Swaps in a minibinder against a bacterial peroxiredoxin

The target is a bacterial thioredoxin-dependent peroxiredoxin.

Target sequence: MGKKLKPVELGRKVSDFTLEGSGGGTVSLSDYIGKKVIIFFYPKDMTTACTQEACDFRDATEKLSAHNTVIIGISTDDVARHERFIAKYDLPYVLLADPNNQVCEQFGVWQLKKLYGREYMGIVRSTFLINEKGVLIEEWRNIRVKGHVDTVLAAIEAAAKPKSKK

Starting binder sequence: SRRRRRHLRIARILRRMLARRIGLKEISRLLIQILAERPEDTTDEEEAHQLENDTTDLEIRAEPPSTPEYDNELAVVLKNMIDDIEQ

Computed backbone of the complex, before any changes:
């Protein structure tokens, strides 16, 4: 398996990846064929905005599940930290560990960031919707947490409805 | 004003970080940069979004507390600076 994964592209099938996850073992994107997948990338477990984002997705989990949709969170934190984050905030979905930023790079969310004259690489908060066939059908990059999960939920509800006009 | 609302949002976030004594060096650097920089043309939503990103990054880069004595002295200085912003 090569370390470099093909970058994602809207409307194209996402190259498979495998990461260690909460609950033990590994998770591959291909495990979810037949379901819609929301992947949200966030900078760091237990930070204020990331916690609000994770809780917003938690509160939407039942509605998303009713639309055959699962949620996956990805950060560069290790599994042990993910387990603590899950336990503290009762998160009902898997968190995947990308400590080498390989999958973050595949999704184009590992970027140069600046904070008052300092530069470093980090995750740009982003969310992706992958359909039942593994195709990327929506992306939201550089998002603000306020209102974001409602926007994602609305897109899932629209995509799941059998309205075929256009 | 927009600048006043921005300063109050920043002060609330920094006060929470200060109360936990996490990232004291980062808090001081942010305060210095905010106080030295002139506001720029941005919408309130753009400022709130950038502040969200900046404070997340500050939390990531925070260092664990050092000795209690040194941290207490720095924390008093920072508290006074934050209080001045809120006036």
């Amino acid at each position: 398996m090569g370390k470099k994964l093909k970058p994602v592209e809207l409307g194209r099938k996402v190259s498979d990846f495998t990461l260690e996850g909460s609950g033990g073992g590994t998770v591959s994107l291909s495990d979810y064929i037949g379901k819609k997948v929301i992947i949200f990338f966030y900078p760091k477990d237990m930070t204020t905005a990331c916690t609000q984002e994770a809780c917003d997705f938690r509160d939407a989990t039942e509605k998303l599940s009713a639309h055959n949709t699962v949620i996956i969170g990805i950060s560069t934190d290790d599994v042990a930290r993910h387990e603590r984050f899950i336990a503290k905030y009762d998160l009902p979905y898997v968190l995947l560990a990308d400590p080498n930023n390989q999958v973050c790079e595949q999704f184009g969310v590992w970027q140069l960031k600046k904070l008052y004259g300092r530069e470093y690489m980090g995750i740009v908060r982003s969310t992706f919707l992958i359909n039942e066939k593994g195709v990327l059908i929506e992306e939201w990059r550089n998002i603000r947490v306020k209102g974001h999960v409602d926007t994602v939920l609305a897109a899932i509800e629209a995509a799941a409805k059998p309205k075929s006009k256009k | 004003s927009r600048r006043r609302r921005r300063h109050l949002r920043i002060a609330r976030i920094l006060r929470r970080m200060l109360a936990r004594r996490i990232g004291l060096k980062e808090i001081s650097r942010l305060l210095i940069q905010i106080l030295a920089e002139r506001p720029e043309d941005t919408t309130d939503e753009e400022e709130a979004h950038q502040l969200e990103n900046d404070t997340t990054d500050l939390e990531i880069r925070a260092e664990p507390p050092s000795t209690p004595e040194y941290d207490n002295e720095l924390a008093v200085v920072l508290k006074n600076m934050i209080d001045d912003i809120e006036q």

All structures and binding outcomes here are predictions from a modelled interface, not measurements.

Mutant 1. Predicted affinity following the binder swap E45->Q turns out much higher. In helix 3, both side chains only graze target R144, so the local contact does not explain the gain. Elsewhere, binder D54 replaces L30 and Q33 against target Y116, binder D57 meets target L115, and binder E63 forms a salt bridge with target R81, suggesting a better seating of helix 3. This mutant becomes the baseline, the design on which subsequent swaps are made.

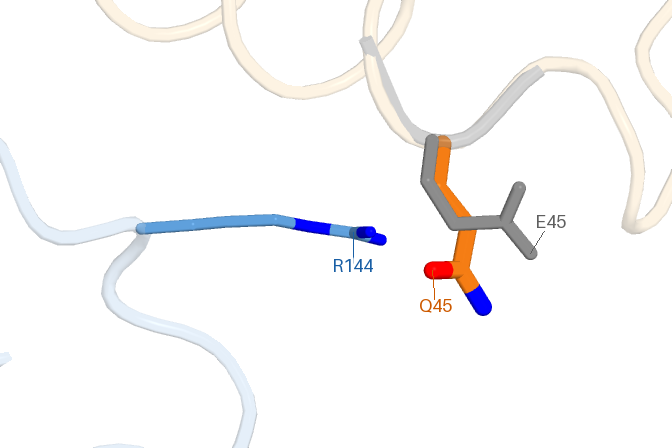
E45->Q beside target R144, with the old side chain gray, the new one orange and the target blue. These views use one predicted model apiece and draw its polar contacts as dashes; only those that persist from model to model count as bonds in the text.

Mutant 2. Modelled binding, given P39->L and R61->F, rises. In helix 2, L39 brushes target R144, where proline had no stable contact. In helix 3, position 61 leaves target Y120 to lie against L115 and R118. An uncharged ring plausibly suits this partly nonpolar, partly positive patch better than arginine, though neither swap is tested alone. Both enter the baseline.

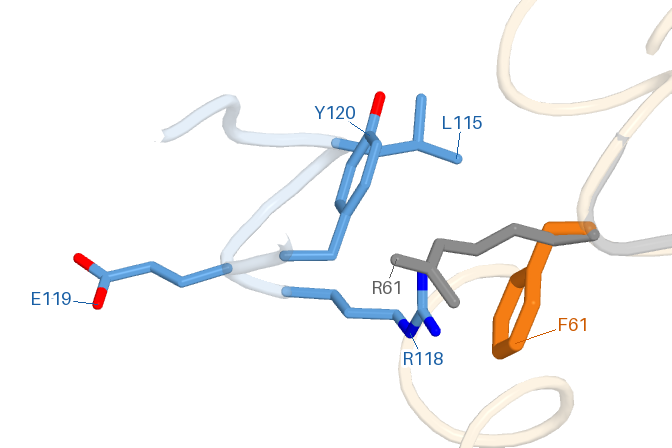
R61->F with target L115, R118, E119 and Y120.

Mutant 3. E73->D with N80->Y, applied to helix 4, yields a looser predicted binder. The shorter D73 loses the salt bridge to target R118. Y80 still rests on target Y116 but lacks asparagine's hydrogen bond to its backbone. Leaving that backbone group unpaired may be costly, but the two effects cannot be separated. The baseline stands.

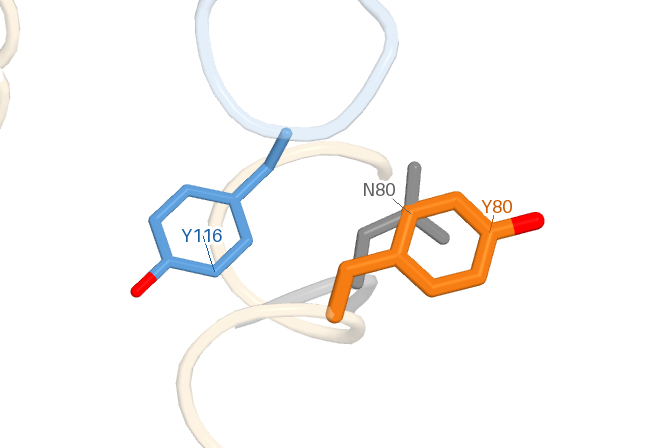
N80->Y beside target Y116.

Mutant 4. Computed affinity after S28->L, E59->Q and E73->Q is improved. Position 28, in helix 2, has no lasting target contact before or after. In helix 3, Q59 packs less against target T48 but keeps the contact with T47 and the hydrogen bonds to T48 and its backbone, which evidently need no charge. Q73 gives up the salt bridge to target R118, so that pair appears dispensable. Binder L35 and L58 gain contact with target Y116, while binder V77 leaves target L115. No single swap can be credited, and all three join the baseline.

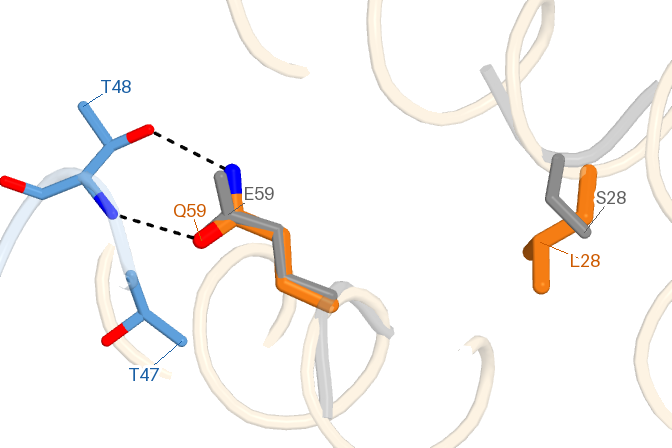
E59->Q and S28->L, shown with target T47 and T48.

Mutant 5. Predicted affinity following D57->E, Q59->F and F61->N turns out much lower. In the baseline, binder D57 pairs with target K113 and hydrogen-bonds to Y120, binder Q59 bonds to target T48, and binder F61 leans on target R118. The mutant cannot be placed reliably, so its contacts are unknown. A phenyl ring cannot supply glutamine's hydrogen bonds, and asparagine offers little nonpolar surface; either might contribute. None of the swaps is kept.

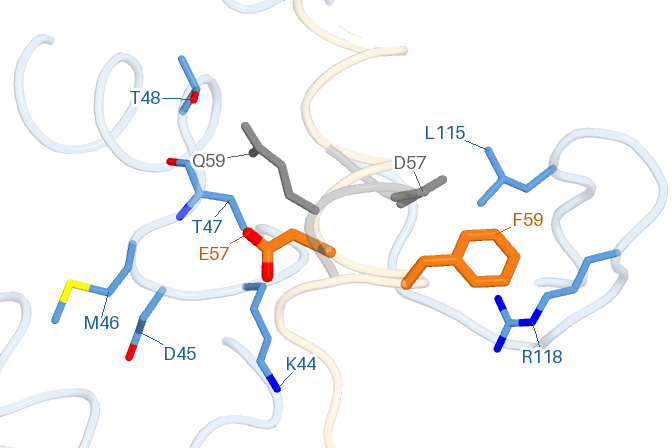
D57->E and Q59->F laid onto the baseline pose, near target K44, T47, T48, L115 and R118.

Mutant 6. Modelled binding, given D54->N, Q59->M and E63->R in helix 3, drops. N54 preserves the packing against target L115 and Y116. M59 still touches target T47 but loses the hydrogen bonds to T48. R63 trades a salt bridge with target R81 for a positive charge close to both R81 and K44. The lost bonds and the repulsion are the likelier causes, and the baseline is retained.

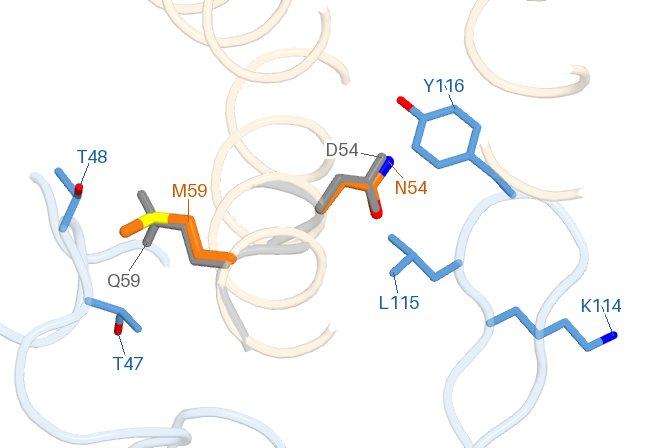
D54->N and Q59->M with target T47, T48, L115 and Y116.

Mutant 7. Combining E52->R, L58->M and I60->Q in helix 3 yields a far looser predicted binder. E52 nestles against target A49, R144 and V145 and bonds to the V145 backbone, whereas R52 finds no stable partner. M58 loses target Y116, Q60 loses target P43, and binder H49 and L35 release target I143 and Y116, respectively. Arginine probably fits poorly beside the positive target R144, although reduced nonpolar packing may also matter. The swaps are discarded.

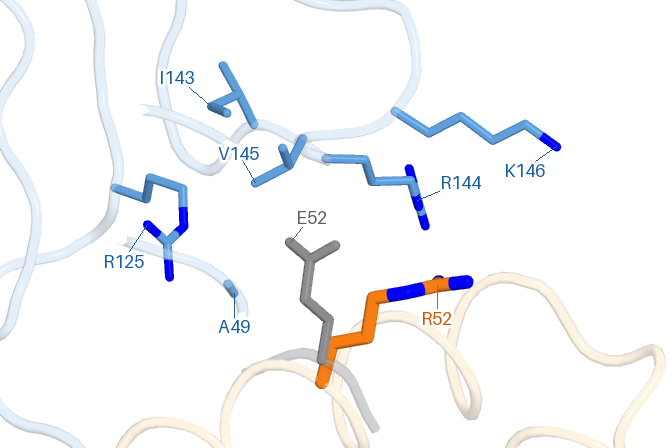
E52->R among target A49, R125, R144 and V145.

Mutant 8. Computed affinity after F61->L is essentially unchanged. Leucine lies against target R118 just as phenylalanine does, suggesting that this contact needs no aromatic ring. The baseline keeps F61.

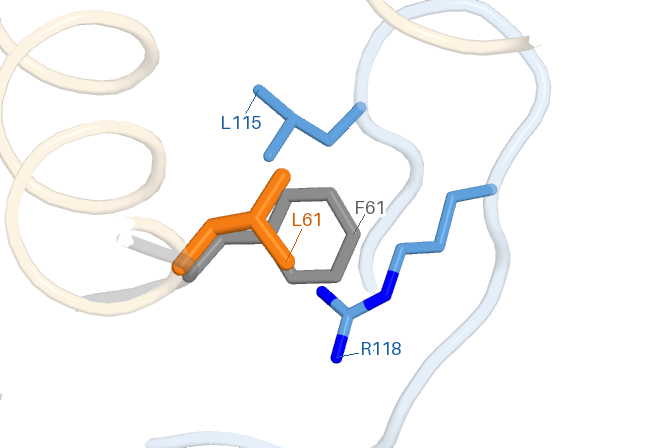
F61->L beside target L115 and R118.

Mutant 9. Predicted affinity following E52->Q turns out about the same. Q52 loses target A49 but retains the packing on R144 and V145 and the bond to the V145 backbone. It adds a bond to the target I143 backbone, and binder N53 gains one to target N142. Hydrogen bonding and fit thus seem more important here than negative charge. E52 stays.

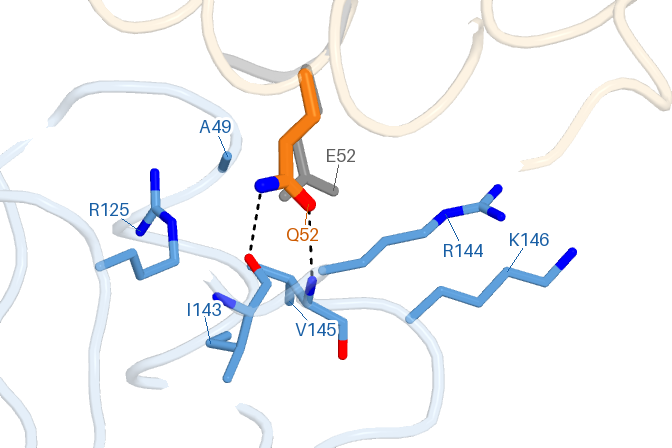
E52->Q among target A49, I143, R144 and V145.

Mutant 10. Modelled binding, given D54->Q, stays roughly level. The longer amide remains against target L115 and Y116 and adds a hydrogen bond to Y116, while binder L35 loses touch with that tyrosine. The gain and loss may cancel. The swap is not adopted.

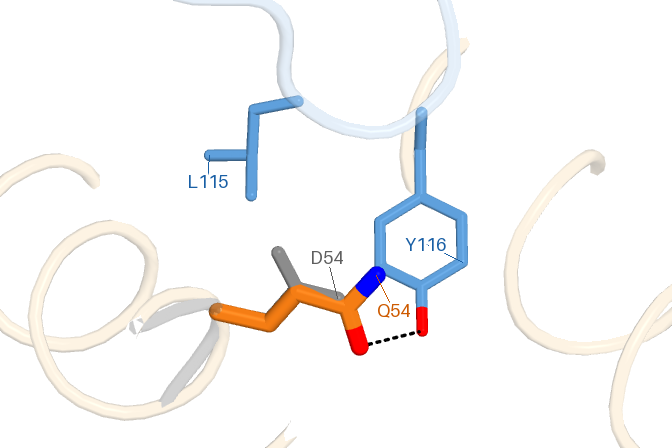
D54->Q beside target L115 and Y116.

Mutant 11. D57->Q with N80->D yields a binder predicted to be about equivalent to the baseline. Q57 keeps its packing on target L115 and Y120 but forfeits the K113 salt bridge and Y120 hydrogen bond. D80 exchanges a bond to the target Y116 backbone for a salt bridge with R118. Binder E52 also pairs with target R125, while binder L35, D54 and L58 leave target Y116. The new charge pairs may offset the losses. Neither swap is carried forward.

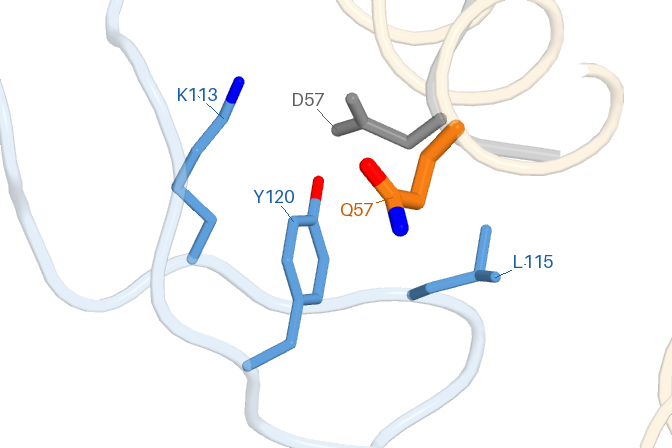
D57->Q with target K113, L115 and Y120.

Mutant 12. Computed affinity after E52->L, F61->D and E63->R is sharply reduced. No dependable pose emerges, so only the old contacts offer clues. Leucine cannot reproduce the side-chain bond from binder E52 to the target V145 backbone, aspartate removes the nonpolar face against target R118, and arginine reverses the charge that paired with target R81. Any of these could contribute, and the baseline stands.

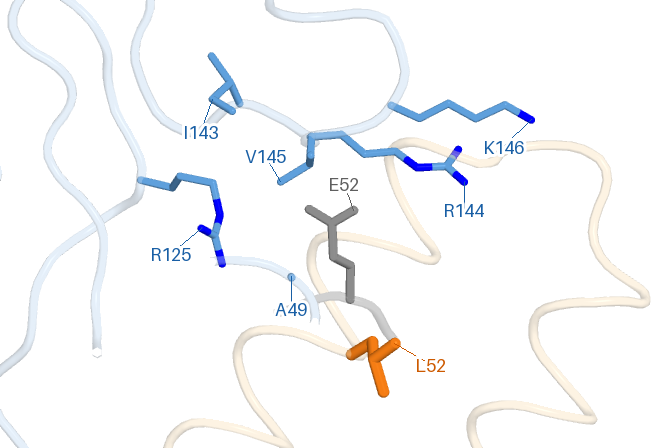
E52->L laid onto the baseline pose, among target A49, R125, R144 and V145.

Mutant 13. Predicted affinity following H49->Q, in helix 3, turns out little changed. Histidine bonds to the backbones of target N142 and I143. Glutamine keeps the I143 bond and packs against N142 and R144, while binder N53 gains a bond to target N142, possibly in compensation. H49 remains.

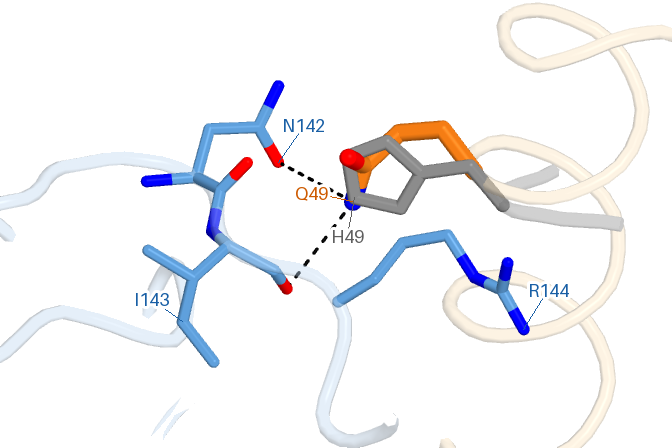
H49->Q with target N142, I143 and R144.

Mutant 14. Modelled binding, given L58->Y, drops steeply. Tyrosine still contacts target L115 and Y116, but binder D54 loses both and binder L35 loses Y116. Despite a new hydrogen bond from binder D84 to target Y116, the larger ring appears to disturb the surrounding packing. The baseline keeps L58.

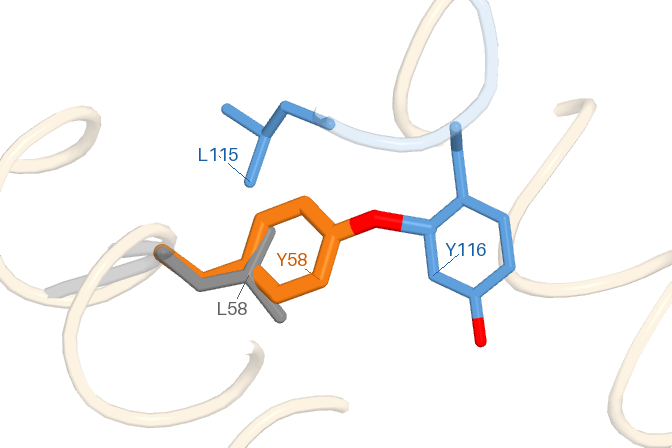
L58->Y beside target L115 and Y116.

Mutant 15. Applying L35->F, L58->N and E63->M yields a much looser predicted binder, with no trustworthy placement on the target. In the baseline, both leucines touch target Y116, L58 also touches target L115, and E63 pairs with target R81. Added bulk at 35, polarity at 58 and lost charge at 63 are all plausible causes that cannot be told apart. The swaps are dropped.

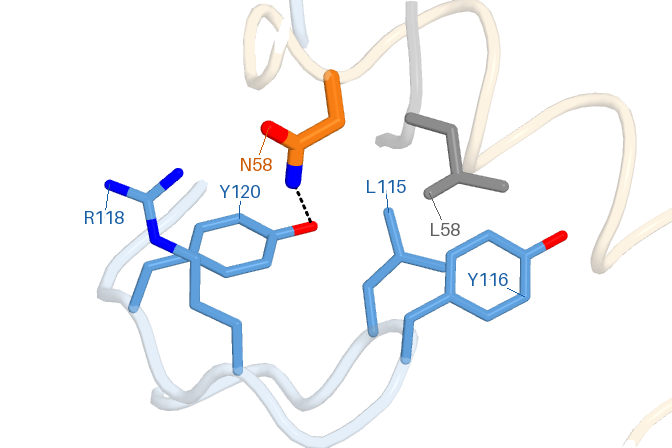
L58->N with target L115, Y116, R118 and Y120.

Mutant 16. Computed affinity after Q73->W and V77->M, in helix 4, is about unchanged. Where glutamine only grazed target R118, W73 rests on it and forms a backbone hydrogen bond. M77 keeps valine's contact with target R118 and also reaches Y116. However, binder D54 and L58 lose target Y116, and binder D57 loses target L115, so helix 4 seems to gain at the expense of helix 3. Neither swap is kept.

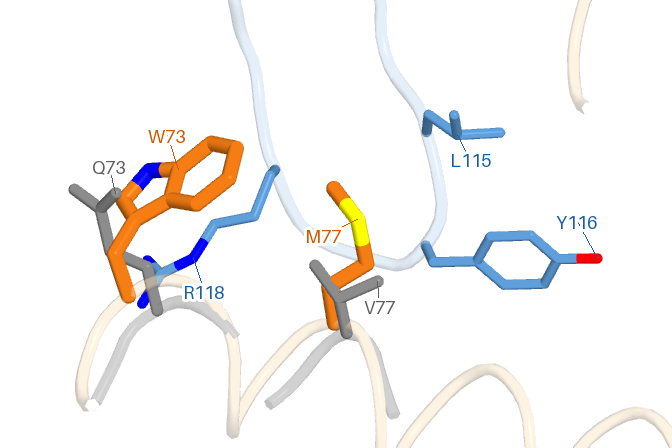
V77->M and Q73->W with target L115, Y116 and R118.

The best design overall is mutant 4, which carries S28->L, P39->L, E45->Q, E59->Q, R61->F and E73->Q and is predicted to bind far better than the starting binder.

Final binder sequence: SRRRRRHLRIARILRRMLARRIGLKEILRLLIQILAERLEDTTDQEEAHQLENDTTDLQIFAEPPSTPEYDNQLAVVLKNMIDDIEQ

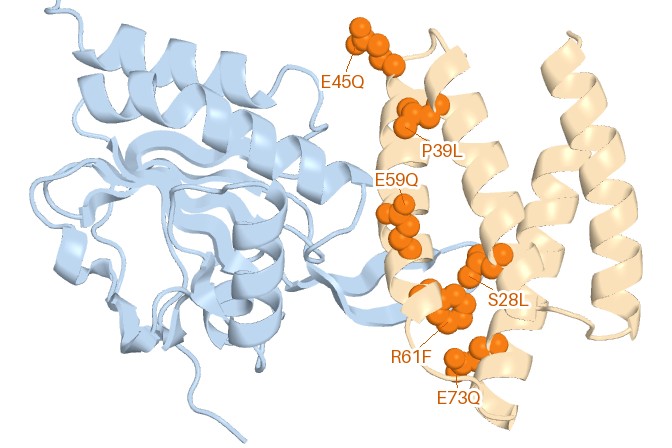
The final complex, with the target pale blue, the binder pale orange and side chains that differ from the start as orange spheres.

The predictions favor an interface carried by binder helix 3. It takes hydrogen-bonding side chains at 49 (H or Q) and 52 (E or Q) against the target backbone from N142 to V145, and Q59 against target T48. Binder T56 and I60 cover target P43, binder D57 meets target K113 and Y120, and an acidic residue at 63 complements target R81. Glutamine is strongly preferred to glutamate at 45, despite little direct contact.

Around target L115, Y116 and R118, the models favor leucine at binder position 58 and a nonpolar F or L at 61, supported by binder L35, D54, V77 and N80. Extra contacts here bring no predicted gain when others are lost. The clearest thing to avoid is a bulky tyrosine at 58. Evidence from combined swaps also argues against arginine at 52 or 63, nonpolar side chains at 52 or 59, and small polar ones at 58 or 61.